Side-chain edits in an antibody Fv directed at NusG

The target was the transcription termination/antitermination protein NusG from a Planctomycetota bacterium: MKWYFVRCQSGREDSIARNAMTRLKIAGLVDVVPQILVPFERVTDLKNGKKRTVNRKLYPGYLMIQADIDDEEDVRTHKVRGTLRQVNGMREFLGSRGEATALTESEVSAILSRMSDAEARPQVNIGMQKGDLVKIKSGAFDGFDGAVDEVNPDKGTVKVIVTIFGRPTPVELEYWEVEAV

The starting Fv, numbered sequentially along each chain, was: VH: DVQLQESGPSLVKPSQTLSLTCSVTGDSNSIGQRSWIRKFPGNRLEYMGFVLPSRHKEYNPSLKSRISITRDTSKNQYYLDLNSVTTEDTATYYCANLNNGYWGQGTLVTVSA VL: DIVLTQSPATLSVTPGNSVSLSCRASQSILNDLHWYQQKSHESPRLLIKYTNQLQSGIPSRFSGSGSGTDFTLSINSVETEDFGMYFCQQDWSSLSTFGGGTKLEIK

All structures and binding effects described here were predicted by a model, and none should be taken as an experimental observation.

The first step combined heavy-chain S54L and H56L, and its predicted effect was to weaken binding greatly relative to the parent, meaning the best design so far. Heavy-chain S54 had rested against target F5, and H56 against target L94. Leucines might have suited these hydrophobic partners, but the variant could not be placed reliably, and the loss could not be assigned to either edit.

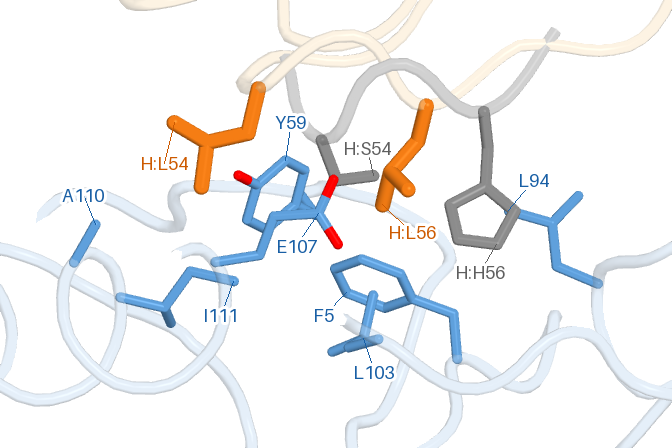
Heavy-chain S54L and H56L near target F5, L94 and L103, with old side chains in gray, new ones in orange and target residues in blue. These views use one predicted model apiece and draw its polar contacts as dashes; only those that persist from model to model count as bonds in the text.

Relative to the parent, light-chain S93D sharply weakened the modelled association with the target. The serine had only grazed target R7. An aspartate might have been expected to pair with that arginine, yet no dependable binding mode emerged, and so slight an original contact did not explain the loss.

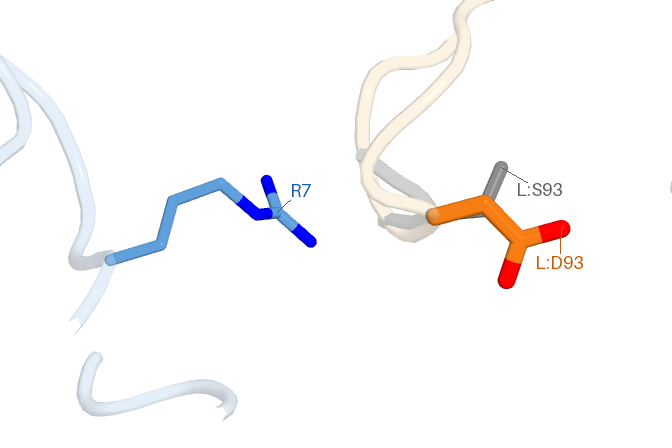
Light-chain S93D beside target R7, with the variant laid onto the parent's pose.

With light-chain Y50F, predicted binding was much looser than the parent's. The tyrosine had packed against target Q9 and hydrogen-bonded to the backbone of S10. Phenylalanine kept the ring but lacked the hydroxyl, and the variant's position was uncertain, which suggested that the hydrogen bond helped anchor the light chain.

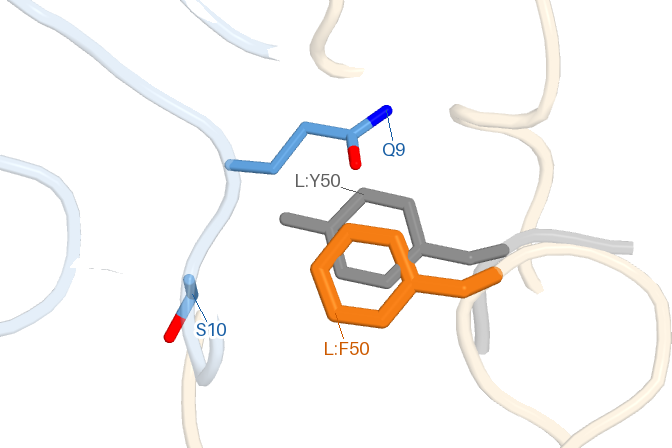
Light-chain Y50F beside target Q9 and S10, with the variant laid onto the parent's pose.

By the model's reckoning, the variant carrying heavy-chain I31L and light-chain Y50L was a weaker binder than the parent. Heavy-chain I31 had merely brushed target L58, whereas the light-chain edit again removed the hydroxyl that reached target S10. No reliable complex was obtained. The result was consistent with a need for tyrosine, although the two edits were not separated.

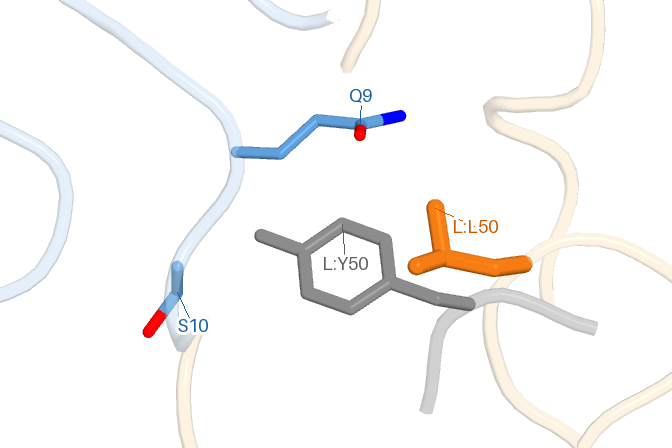
Light-chain Y50L beside target Q9 and S10.

Predicted affinity after light-chain S93R stood above that of the parent. The arginine itself made only glancing contact with target R7 and E92, but neighboring light-chain S94 gained hydrogen bonds to E92 through its backbone and side chain. An unfavorable approach of heavy-chain D27 to target E41 also disappeared. A positive charge near E92 may have helped settle the loop, which would also fit the poor result with aspartate. This variant became the parent.

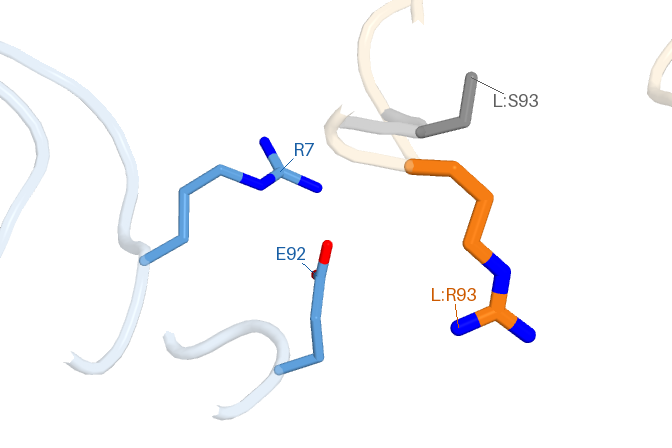
Light-chain S93R beside target R7 and E92.

Together, heavy-chain P53T and H56L were predicted to strengthen binding. The proline had packed against target Y59, whereas the threonine offered a hydroxyl and hydrogen-bonded to target E107. In this parent, the histidine had touched target L94 and L103 and bonded to the backbone of T101. The leucine gave up that bond and lay against target F5, L94 and T101, a largely nonpolar patch. Heavy-chain F50, L52 and S30 also gained packing on target L94, Y59 and R56, respectively.

Both edits were carried forward, though their contributions could not be separated. Since H56L had also appeared in the first step, the loss there may have come from S54L or from that particular combination.

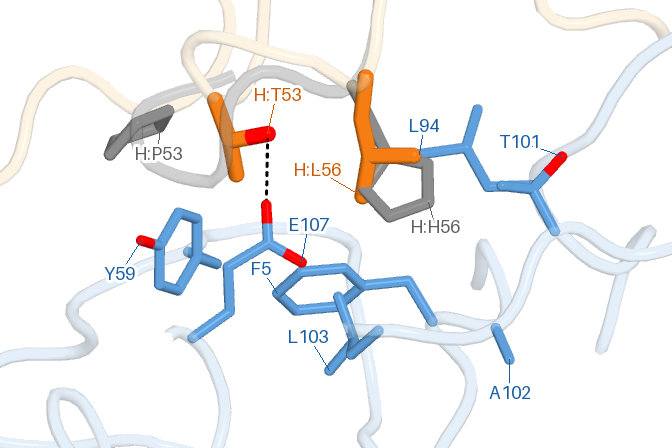
Heavy-chain H56L and P53T among target F5, Y59, L94, T101 and E107.

Light-chain R93G greatly weakened the computed association relative to the parent. The arginine's light contacts with target R7 and E92 were removed, and the Fv had no well-defined placement. Glycine lacked the charge and probably made the loop more flexible, so this position seemed to matter more than its direct contacts implied.

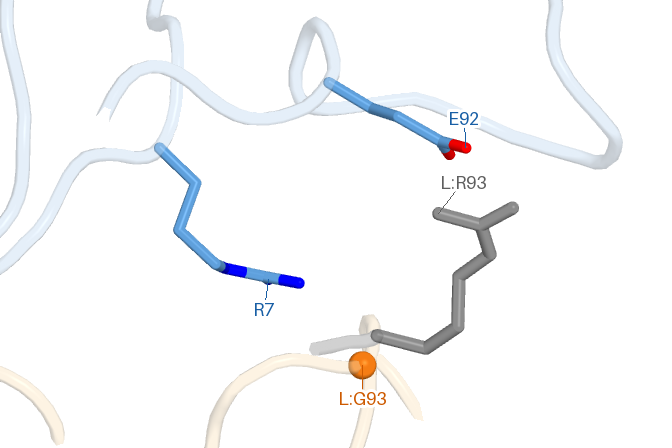
Light-chain R93G beside target R7 and E92.

The pairing of heavy-chain L52F with light-chain D32N gave much looser predicted binding than the parent. The phenylalanine kept the leucine's contacts with target F5, Y59 and Y62 and added L94. The neutral asparagine, however, lost the aspartate's salt bridge to target R91 and its hydrogen bond to Q9. The Fv also shifted, so that the first heavy-chain loop gained contacts with target Y59, I111 and R114 but lost its salt bridge and packing at R56. Either the larger ring or the missing charge could have been responsible.

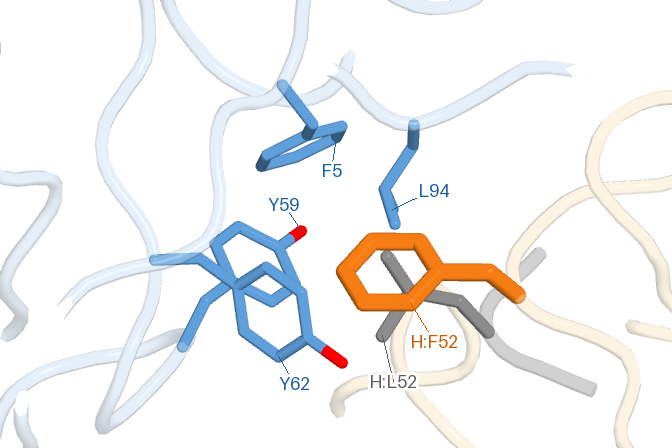
Heavy-chain L52F among target F5, Y59, Y62 and L94.

The model judged the heavy-chain R55H variant a weaker binder than the parent. The arginine had packed on target T104 and E107 and formed a salt bridge with the latter. Histidine, shorter and mostly uncharged, still touched T104 but offered E107 only a hydrogen bond. Heavy-chain L56 gained contact with target L103, while D27 and S30 lost their packing on target R56. The lost salt bridge apparently went without adequate compensation.

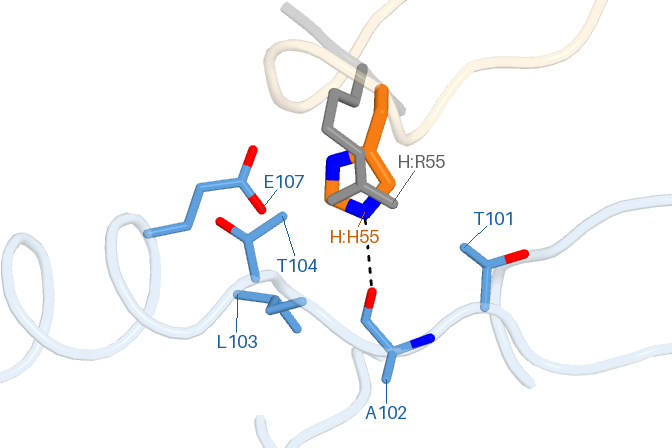
Heavy-chain R55H beside target T104 and E107.

After heavy-chain D27E and light-chain Y50F, computed affinity fell far below that of the parent. Heavy-chain D27 had formed a salt bridge with target R56, despite again lying near the like-charged E41, but the longer glutamate found no stable partner. Light-chain F50 still packed on target Q9 without bonding to S10, and light-chain D32 lost its bond to Q9. A new salt bridge from light-chain D91 to target R7 came with a repulsive approach of heavy-chain K64 to target R97. Because Y50F had been costly alone, the effect of D27E remained uncertain.

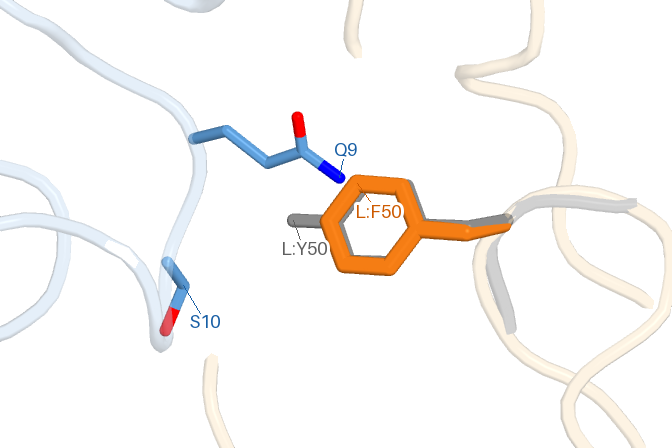
Light-chain Y50F beside target Q9 and S10, with the parent laid onto the new pose.

The predicted effect of heavy-chain G32N with L56Q was to weaken binding severely. The glycine had sat at the edge of contact with target L58 and P60, and the leucine had covered target F5, L94 and T101. The variant yielded no trustworthy pose. Asparagine may have crowded the space left by glycine, and glutamine may have been too polar for the hydrophobic patch.

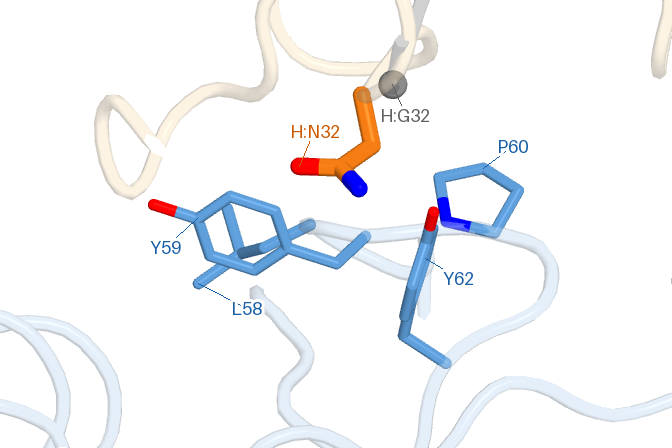
Heavy-chain G32N near target L58 and P60, with the variant laid onto the parent's pose.

Compared with the parent, heavy-chain N29A and G32D markedly weakened the modelled association. Heavy-chain N29 had made only marginal contacts with target E41, R56, L58 and R114, and the variant could not be positioned with confidence. This second loss involving heavy-chain G32 suggested little room for a side chain beside target L58 and P60, although neither glycine edit was tested alone.

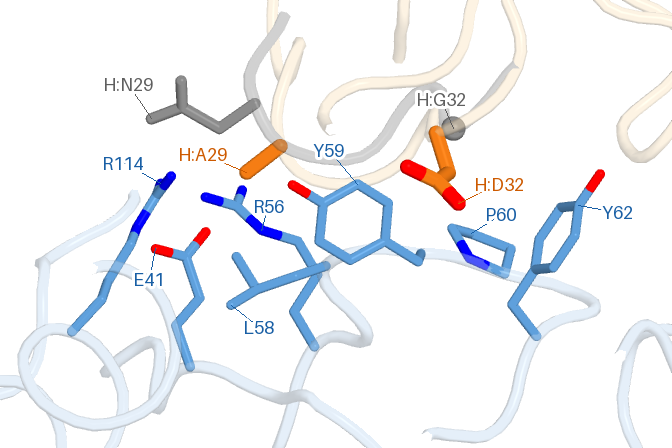
Heavy-chain N29A and G32D near target R56, L58, P60 and R114, with the variant laid onto the parent's pose.

With heavy-chain I31Y and R55T, binding was predicted to be tighter than the parent's. The isoleucine had lacked a steady partner, whereas the larger tyrosine reached target L58, Y59 and R114. The threonine gave up the arginine's salt bridge but hydrogen-bonded to target E107 through both backbone and side chain. Heavy-chain S54 began to do the same, and T53 gained packing on target F5. These gains appeared to outweigh lost packing on target R56 and the lost bond from light-chain D32 to target Q9.

A positive charge was therefore not essential at heavy-chain position 55. A small hydroxyl residue may have let the loop close around target E107 as histidine had not, but the tyrosine could equally have driven the gain. Both edits passed into the new parent.

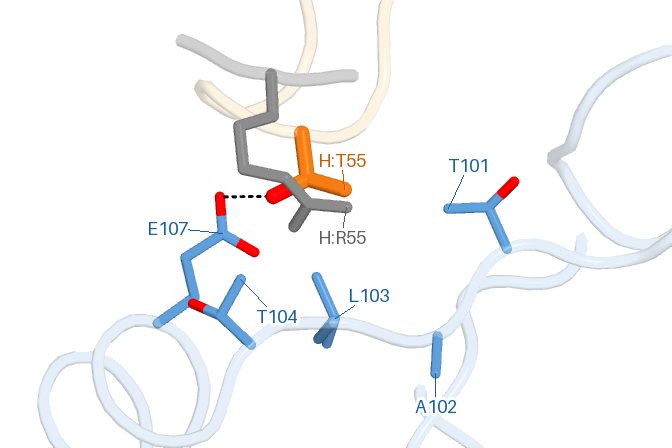
Heavy-chain R55T beside target T104 and E107.

By the model's estimate, the variant with heavy-chain S28W and T55N was a far weaker binder than the parent. Heavy-chain S28 had scarcely touched target R56, while T55 had been bonded to target E107. No convincing complex was found. Tryptophan may have been too bulky, or asparagine may have failed to reproduce the threonine's bonding geometry.

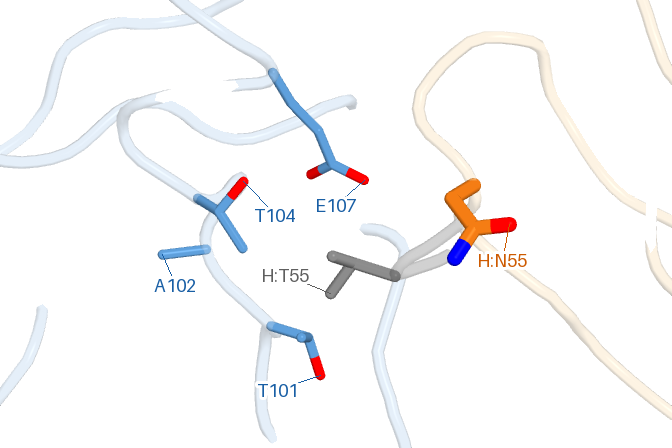
Heavy-chain T55N near target T104 and E107, with the variant laid onto the parent's pose.

Expected affinity after heavy-chain L52R and T55P stood far below the parent's, and the binding mode was unresolved. Both edits were plausible causes. Arginine put a charge where leucine had nestled among target F5, Y59, Y62 and L94, and proline had neither the backbone NH nor the hydroxyl with which threonine could bond to target E107.

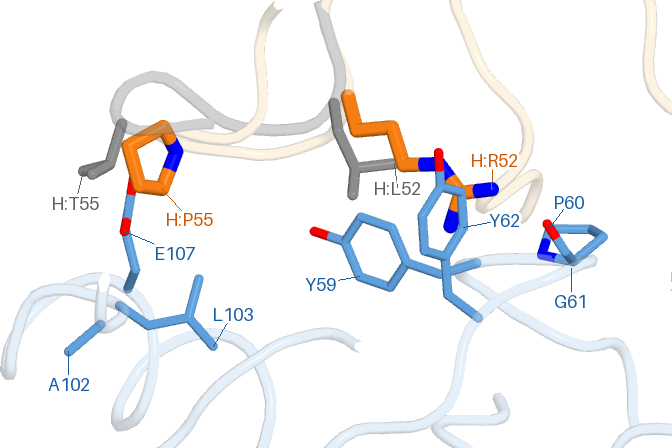
Heavy-chain L52R and T55P near target Y59, Y62 and E107, with the variant laid onto the parent's pose.

Heavy-chain Q33E left predicted binding essentially as it was. The glutamate, similar in size and still able to accept a hydrogen bond, kept the glutamine's bond to target Y62 but lost its packing there. Light-chain D32 regained its bond to target Q9. These small differences appeared to balance, and the parent was retained.

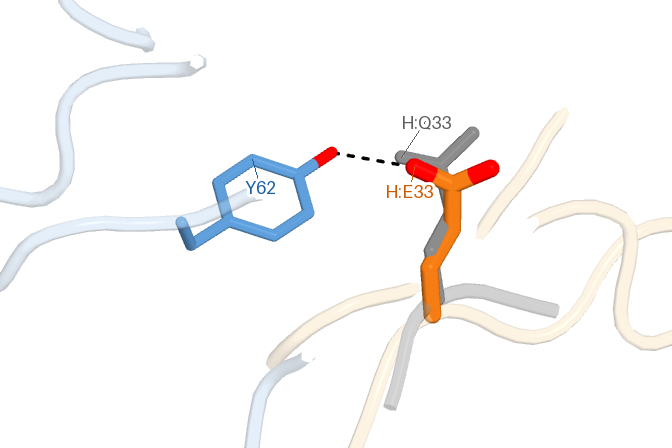
Heavy-chain Q33E beside target Y62.

The best design overall carried heavy-chain I31Y, P53T, R55T and H56L with light-chain S93R. It had a confidently modelled interface and was predicted to bind far better than the starting Fv.

Its sequence was: VH: DVQLQESGPSLVKPSQTLSLTCSVTGDSNSYGQRSWIRKFPGNRLEYMGFVLTSTLKEYNPSLKSRISITRDTSKNQYYLDLNSVTTEDTATYYCANLNNGYWGQGTLVTVSA VL: DIVLTQSPATLSVTPGNSVSLSCRASQSILNDLHWYQQKSHESPRLLIKYTNQLQSGIPSRFSGSGSGTDFTLSINSVETEDFGMYFCQQDWRSLSTFGGGTKLEIK

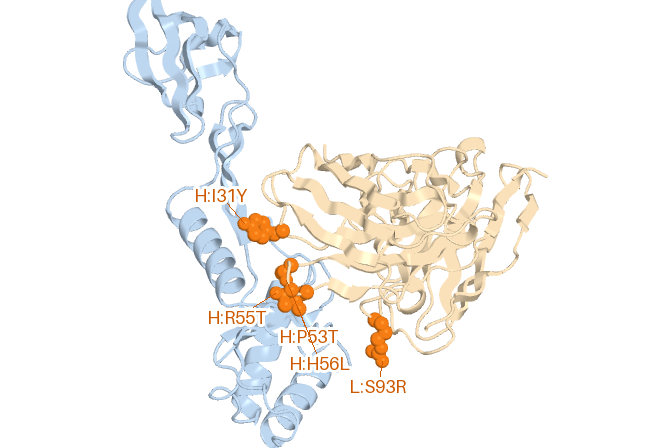
The final complex, with the target in pale blue, the Fv in pale orange and side chains that differ from the start as orange spheres.

Taken together, the predictions favored nonpolar cover for the target patch of F5, Y59, Y62, L94 and L103, supplied by heavy-chain F50, L52 and L56. Beside it, they favored small hydroxyl residues at heavy-chain positions 53 to 55, bonding to target E107. The best design also placed heavy-chain Y31 against target L58, Y59 and R114, kept G32 for a backbone bond to target L58, and paired D27 with target R56. Heavy-chain position 33 accepted either glutamine or glutamate as a partner for target Y62.

On the light chain, the predictions favored tyrosine at position 50 for the backbone of target S10, aspartate at 32 for target R91, and arginine at 93, where neighboring S94 reached target E92. The clearest edits to avoid, each tested alone, were removal of the light-chain Y50 hydroxyl, aspartate or glycine at light-chain 93, and histidine at heavy-chain 55. Paired edits argued more tentatively against adding a side chain at heavy-chain 32, placing charged or amide groups on the hydrophobic patch, and disturbing the hydrogen bonds around target E107.